Researcher: The target is a YbaB/EbfC family DNA-binding protein from Catellatospora, possibly just one domain: MGLGDQLDEMRVSARSPNGEIWAELTGRRALRLEFMPGYYDRTSENALEGQLAALCRLLWVARTREAEALVSASGGETLTPARVQDPAGQAYFQGLAAIEARGGSADGSVSVVATHGMREWQVRISDGTLRRCNEAEFAARAAEAADSVVRDQLDRVRRLRVEVYRPELLNSPG

The starting design is a 63-residue minibinder: SIFEQPLIFYAEHGKASPEDKELAEKLKKSKDPKEKDELSKQLFILADMREDFSDNFGVVPKK

Folding the sequences together gives this model.
Amino acid sequence: MGLGDQLDEMRVSARSPNGEIWAELTGRRALRLEFMPGYYDRTSENALEGQLAALCRLLWVARTREAEALVSASGGETLTPARVQDPAGQAYFQGLAAIEARGGSADGSVSVVATHGMREWQVRISDGTLRRCNEAEFAARAAEAADSVVRDQLDRVRRLRVEVYRPELLNSPG
Amino acid sequence: SIFEQPLIFYAEHGKASPEDKELAEKLKKSKDPKEKDELSKQLFILADMREDFSDNFGVVPKK
Repeated sequence: MGLGDQLDEMRVSARSPNGEIWAELTGRRALRLEFMPGYYDRTSENALEGQLAALCRLLWVARTREAEALVSASGGETLTPARVQDPAGQAYFQGLAAIEARGGSADGSVSVVATHGMREWQVRISDGTLRRCNEAEFAARAAEAADSVVRDQLDRVRRLRVEVYRPELLNSPG
Repeated sequence: SIFEQPLIFYAEHGKASPEDKELAEKLKKSKDPKEKDELSKQLFILADMREDFSDNFGVVPKK
């Protein structure tokens, strides 16, 4: 199994600070949530926003560590800003730090913003969502939002890569 | 070059096609800066279409 397949298939998990939510991230953007029995019925949109934001941070840190370990096992190493002296590389890392990734569920009930290289997270859940969605439906909305925000991040990184290293590709046909 | 090394690493370790790998081999062997620029451009275009390239960009071989 090559590195690309390993990165697609790796799994990391974390538990929310209050202990009531377990989450698993497969690959880059496949989120699965599980709630402790009875918690979904006891919580509020506002309380979940805080717990999910913290959980996203924990998951992304765990993913980053595992991805770096897989890269290292394959004979590579991830460059850091401190190791890059050329102007293009500096522009690239500065651009990465400035990305504001946005995503949400298809129905708009869950929205997410990730900043500072996916280290800072904000989660918003529309009023009334927990009454409208049962536990499984809400977990599905959260998974949609996670997929959406990571897709946005990857898309913004791709555009940044082109802008810095191959800006001539931006000229076609337009 | 920091740009060339990630492209070659991706071709060797990522979910690269046989075409990507061929371009990477030519890129590694080339001594002509103009040819290297064209080969890296072609390889970039093909690699940039793949989602896993984002995990590999900024990754270089260990010393």

Where does it sit?

Modeller: It spans the target's Leu3 and Leu7, the strand around Glu77, and a helix bearing Arg158, Arg161, Tyr165 and Arg166. All structures and binding effects here come from prediction, not laboratory measurement.

Researcher: What does mutating the binder's phenylalanine 9 to tyrosine do?

Modeller: It is predicted to weaken binding greatly. Phe9, in the first helix, rests against the target's Leu3 and Gly76. The variant yields no reliable pose, so its contacts cannot explain why.

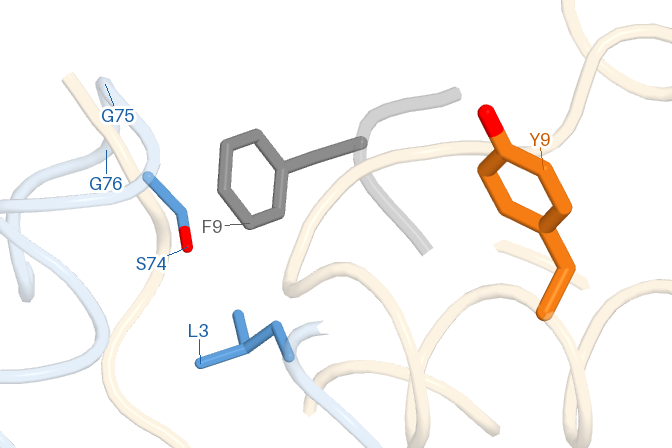
Phenylalanine 9 to tyrosine, overlaid on the parent's pose near target Leu3 and Gly76, with the old side chain gray, the new orange and the target blue. In every panel, a dashed line is a polar contact in that particular model; the text goes by what most predictions agree on, which may be fewer bonds.

Researcher: And asparagine 56 to leucine, in the fourth helix?

Modeller: The modelled interface improves greatly. Asn56 only grazes the target's Leu3, whereas leucine nestles against Leu3 and Leu7, probably suiting that greasy patch better than a polar amide. This variant becomes the parent.

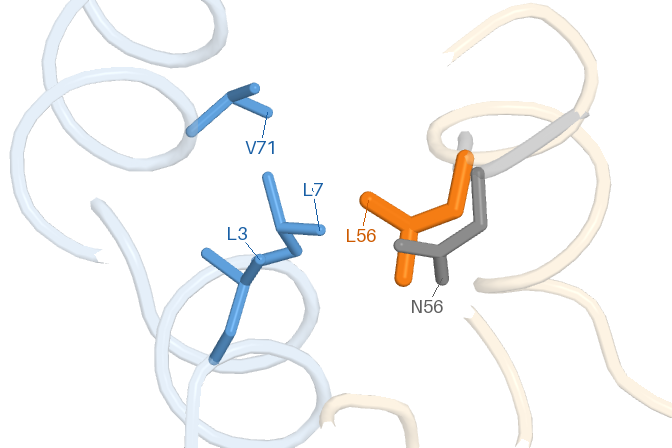
Asparagine 56 to leucine, with target Leu3, Leu7 and Val71.

Researcher: What about leucine 56 to tyrosine?

Modeller: Predicted binding is about the same. The ring covers both target leucines too, though the binder's His13 loses backbone hydrogen bonds to the target. Leucine stays.

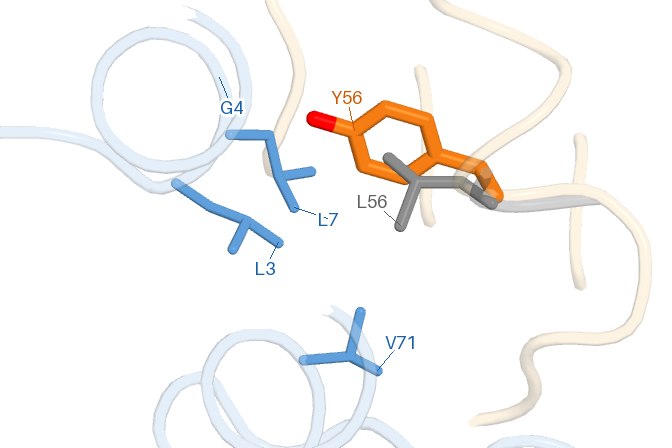
Leucine 56 to tyrosine, with target Leu3 and Leu7.

Researcher: Valine 59 to leucine, in the binder's strand?

Modeller: That variant is predicted to bind worse. Valine touches the target's Val71 and Gly76; leucine keeps Val71 but trades Gly76 for Thr78. The shorter side chain may fit better, and its branching generally favors strands.

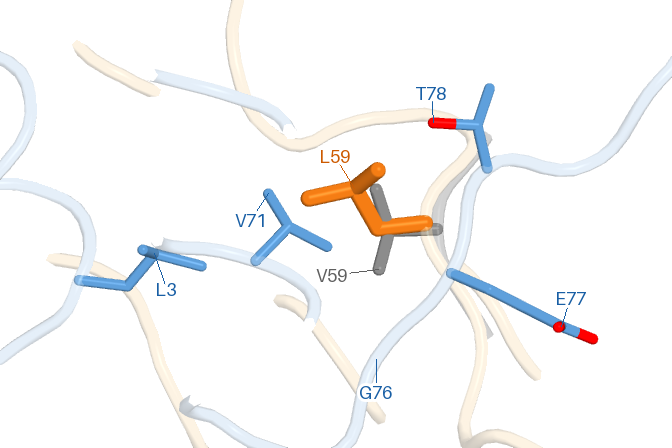
Valine 59 to leucine, with target Val71, Gly76 and Thr78.

Researcher: How does phenylalanine 44 to tryptophan fare, in the third helix?

Modeller: The predicted effect is neutral. Both rings lie against the target's Arg161 and Arg166, but tryptophan exchanges Val162 and Leu169 for Tyr165, apparently an even trade. The parent stands.

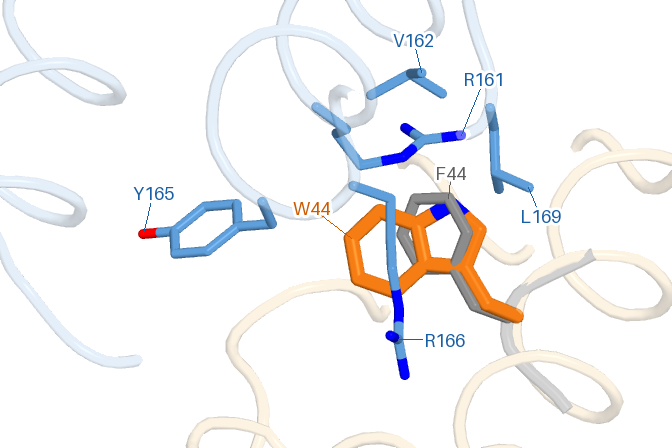
Phenylalanine 44 to tryptophan, with target Arg161, Val162, Tyr165, Arg166 and Leu169.

Researcher: Phenylalanine 53 to glutamine, in the fourth helix?

Modeller: The modelled interface deteriorates. Glutamine replaces the ring's contact with target Arg161 by a hydrogen bond, while the binder's Ser54 loses its own bond to that arginine. An aromatic face, which can attract a positive charge, seems more useful here.

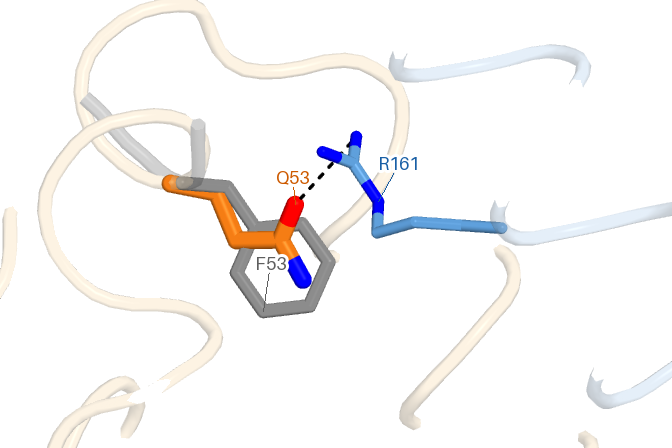
Phenylalanine 53 to glutamine, with target Arg161.

Researcher: Near the binder's N-terminus, what of isoleucine 2 to methionine?

Modeller: Predicted binding hardly moves. Isoleucine touches the target's Tyr165, and methionine also reaches Leu79 and Phe93. The wider contact brings no evident gain, so isoleucine remains.

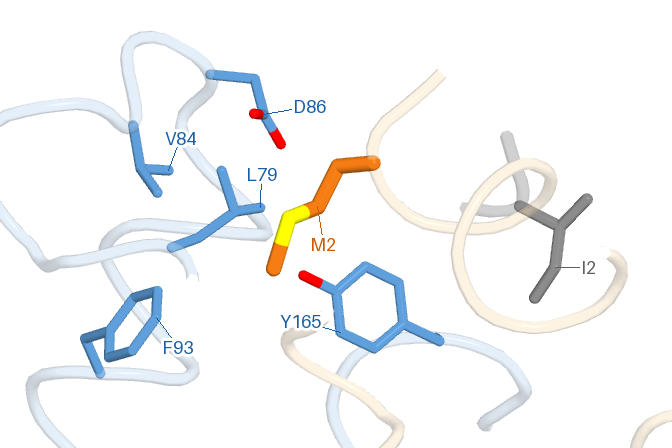
Isoleucine 2 to methionine, with the parent overlaid on the variant's pose near target Leu79, Phe93 and Tyr165.

Researcher: Serine 40 to asparagine, in the third helix?

Modeller: The modelled interface is no better or worse. Either small polar residue hydrogen-bonds to the target's Arg166, and the parent keeps serine.

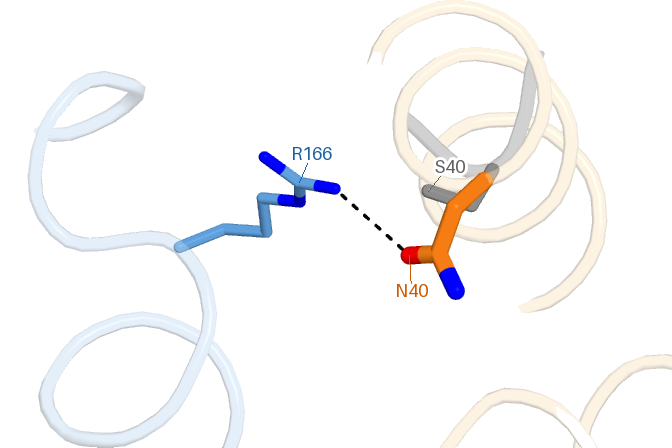
Serine 40 to asparagine, with target Arg166.

Researcher: What happens with phenylalanine 57 to tyrosine, in the loop before the strand?

Modeller: The predicted effect is negative. Both rings sit among the target's Tyr92, Arg161 and Tyr165, so the contacts leave this unexplained. Perhaps the hydroxyl is awkward to bury.

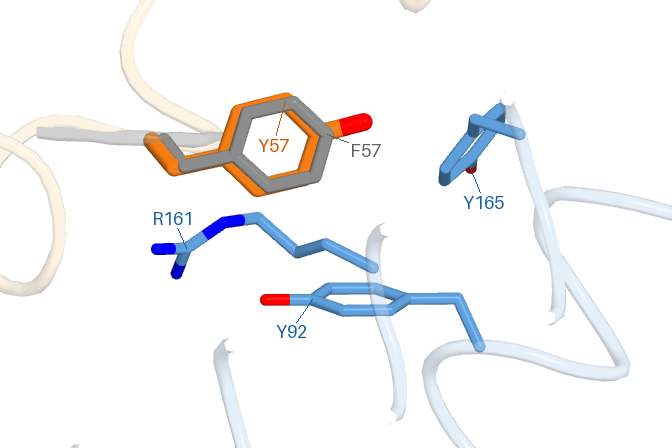
Phenylalanine 57 to tyrosine, with target Tyr92, Arg161 and Tyr165.

Researcher: And phenylalanine 57 to leucine?

Modeller: This one is predicted to bind far worse. Leucine retains the target's Tyr92 and Arg161 but loses Tyr165. Taken together, these variants suggest the site wants a full aromatic ring with no polar tip.

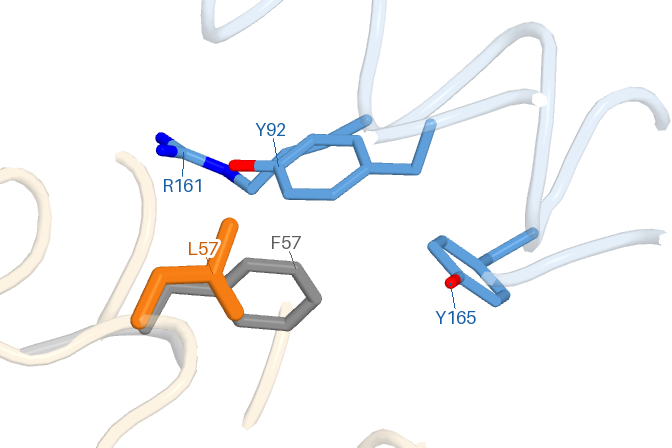
Phenylalanine 57 to leucine, with target Tyr92, Arg161 and Tyr165.

Researcher: Aspartate 48 to asparagine, in the third helix?

Modeller: It is predicted to strengthen binding. Aspartate leans on the target's Arg158 and forms a salt bridge with Arg161. Asparagine still touches Arg158, hydrogen-bonds to Arg161, and adds a hydrogen bond to Arg158's backbone. An amide can donate as well as accept, which may outweigh the lost charge. The new parent carries Asn48 and Leu56.

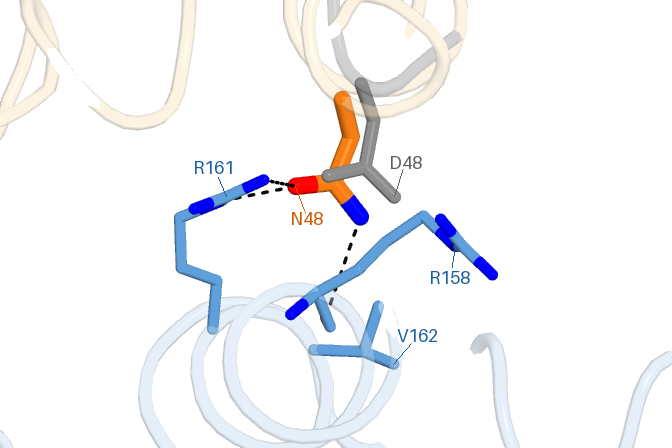
Aspartate 48 to asparagine, with target Arg158 and Arg161.

Researcher: How about isoleucine 2 to threonine?

Modeller: There is little predicted difference. In this parent Ile2 merely brushes the target's Asp86, and threonine makes no lasting contact. The position seems peripheral, and isoleucine stays.

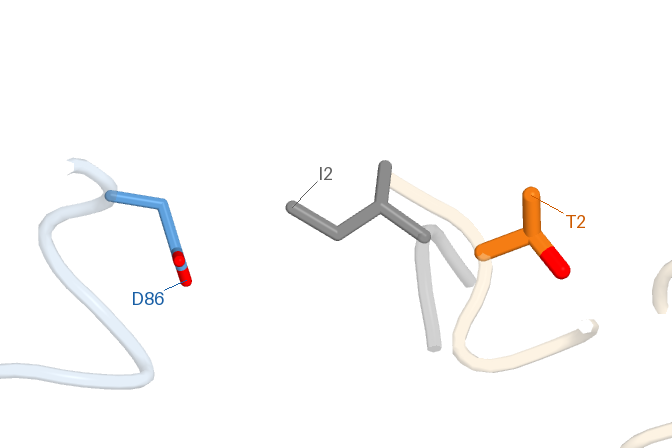
Isoleucine 2 to threonine, with target Asp86.

Researcher: What does phenylalanine 9 to tyrosine do in this parent?

Modeller: Here the predicted effect is neutral. Tyrosine gives up the target's Leu3, stays against Gly76, and hydrogen-bonds to Ser74 and the Gly76 backbone. Perhaps the mutations at binder positions 48 and 56 now steady the complex enough to tolerate it. Phe9 is retained.

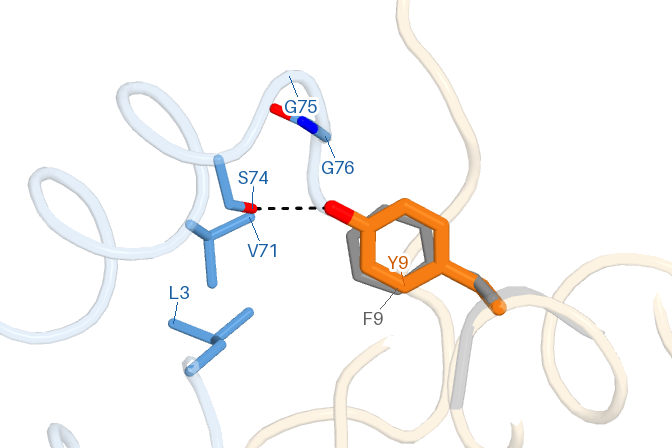
Phenylalanine 9 to tyrosine, with target Leu3, Ser74 and Gly76.

Researcher: And phenylalanine 9 to leucine?

Modeller: Binding is predicted to weaken. Leucine loses the target's Leu3 and Gly76 and finds no steady replacement, probably because it lacks the ring's reach.

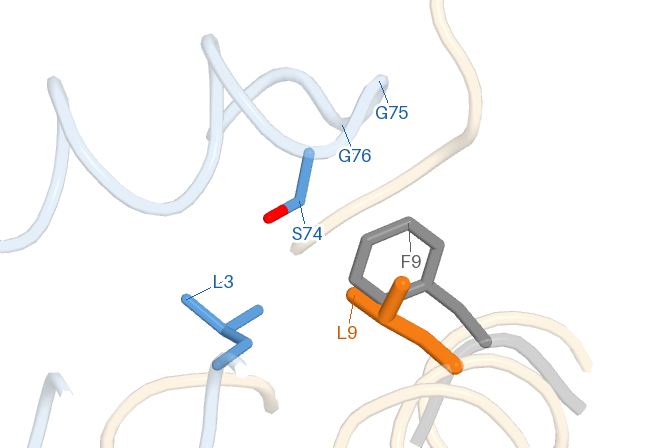
Phenylalanine 9 to leucine, with target Leu3 and Gly76.

Researcher: Proline 6 to methionine, in the first helix?

Modeller: The predicted effect is positive. Proline has no steady contact, and methionine only skims the target's Leu79, which explains little. Removing proline might help the binder's helix. Met6 joins the parent.

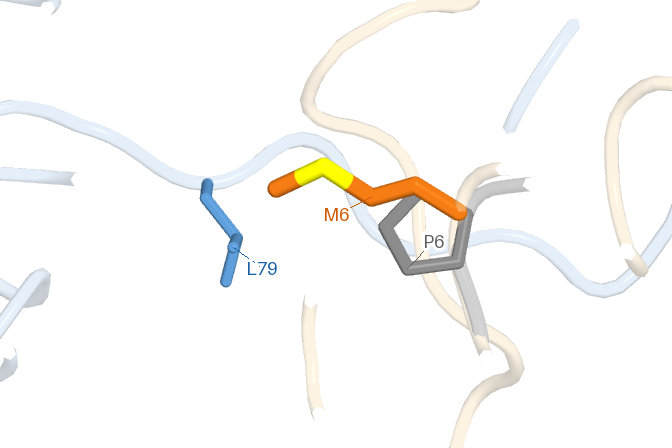
Proline 6 to methionine, with target Leu79.

Researcher: What about leucine 56 to arginine?

Modeller: The modelled interface deteriorates sharply. Arginine keeps the target's Leu3 but loses Leu7, and the binder's Asp52 leaves target Gly4. A charge probably sits poorly on this nonpolar patch.

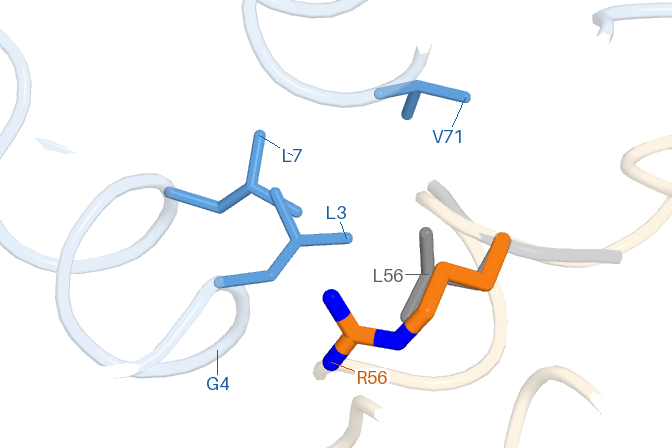
Leucine 56 to arginine, with target Leu3, Gly4 and Leu7.

Researcher: Leucine 56 to methionine?

Modeller: It is predicted to bind about as well as the parent. Methionine is also nonpolar and covers the target's Leu3 and Leu7. Leucine remains.

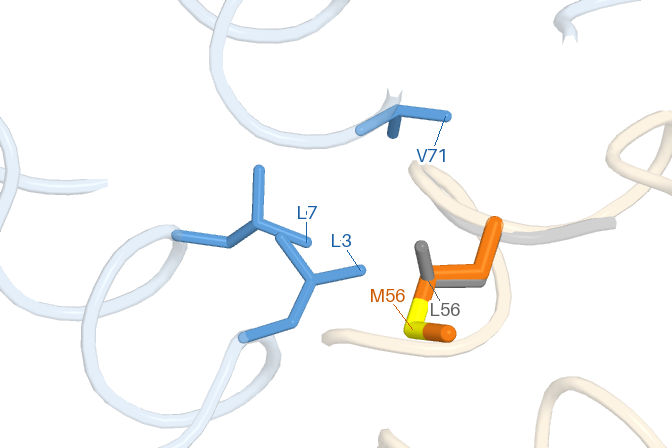
Leucine 56 to methionine, with target Leu3 and Leu7.

Researcher: And leucine 56 to lysine?

Modeller: The predicted effect is strongly negative. Like arginine, lysine touches the target's Leu3 but not Leu7. Since the similarly long methionine is tolerated, charge is the likelier problem.

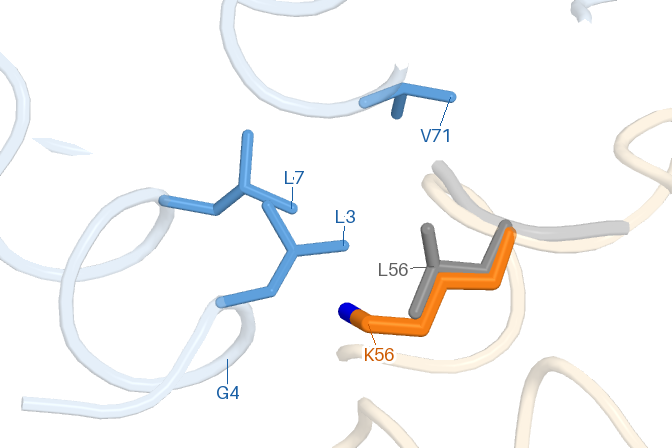
Leucine 56 to lysine, with target Leu3 and Leu7.

Researcher: Which design comes out best overall?

Modeller: The one combining proline 6 to methionine, aspartate 48 to asparagine and asparagine 56 to leucine. It is predicted to bind far better than the start, with a confidently modelled interface: SIFEQMLIFYAEHGKASPEDKELAEKLKKSKDPKEKDELSKQLFILANMREDFSDLFGVVPKK

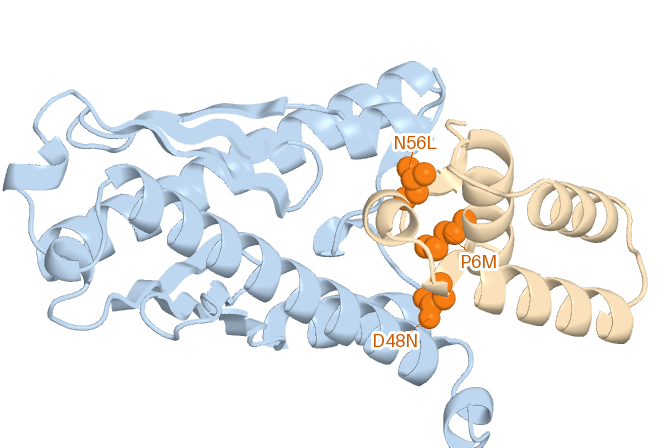
The final complex, with the target pale blue, the binder pale orange and the mutated side chains as orange spheres.

Researcher: So what does this target want from a binder?

Modeller: The predictions favor an uncharged, hydrophobic side chain at binder position 56, covering the target's Leu3 and Leu7. They favor phenylalanine at 57 among the target's Tyr92, Arg161 and Tyr165, and rings at binder positions 9, 44 and 53, with phenylalanine the safer choice at 9. Position 48 prefers an amide that bonds to the target's Arg158 and Arg161, position 59 a compact valine, and position 6 methionine over proline.

The modelled interface also includes backbone pairing with the target's strand, and salt bridges from the binder's Lys15, Asp37, Glu51 and Asp55, though no variant mutates those residues. The predictions argue against a positive charge at binder position 56, tyrosine at 57, glutamine at 53, and leucine at 9, 57 or 59.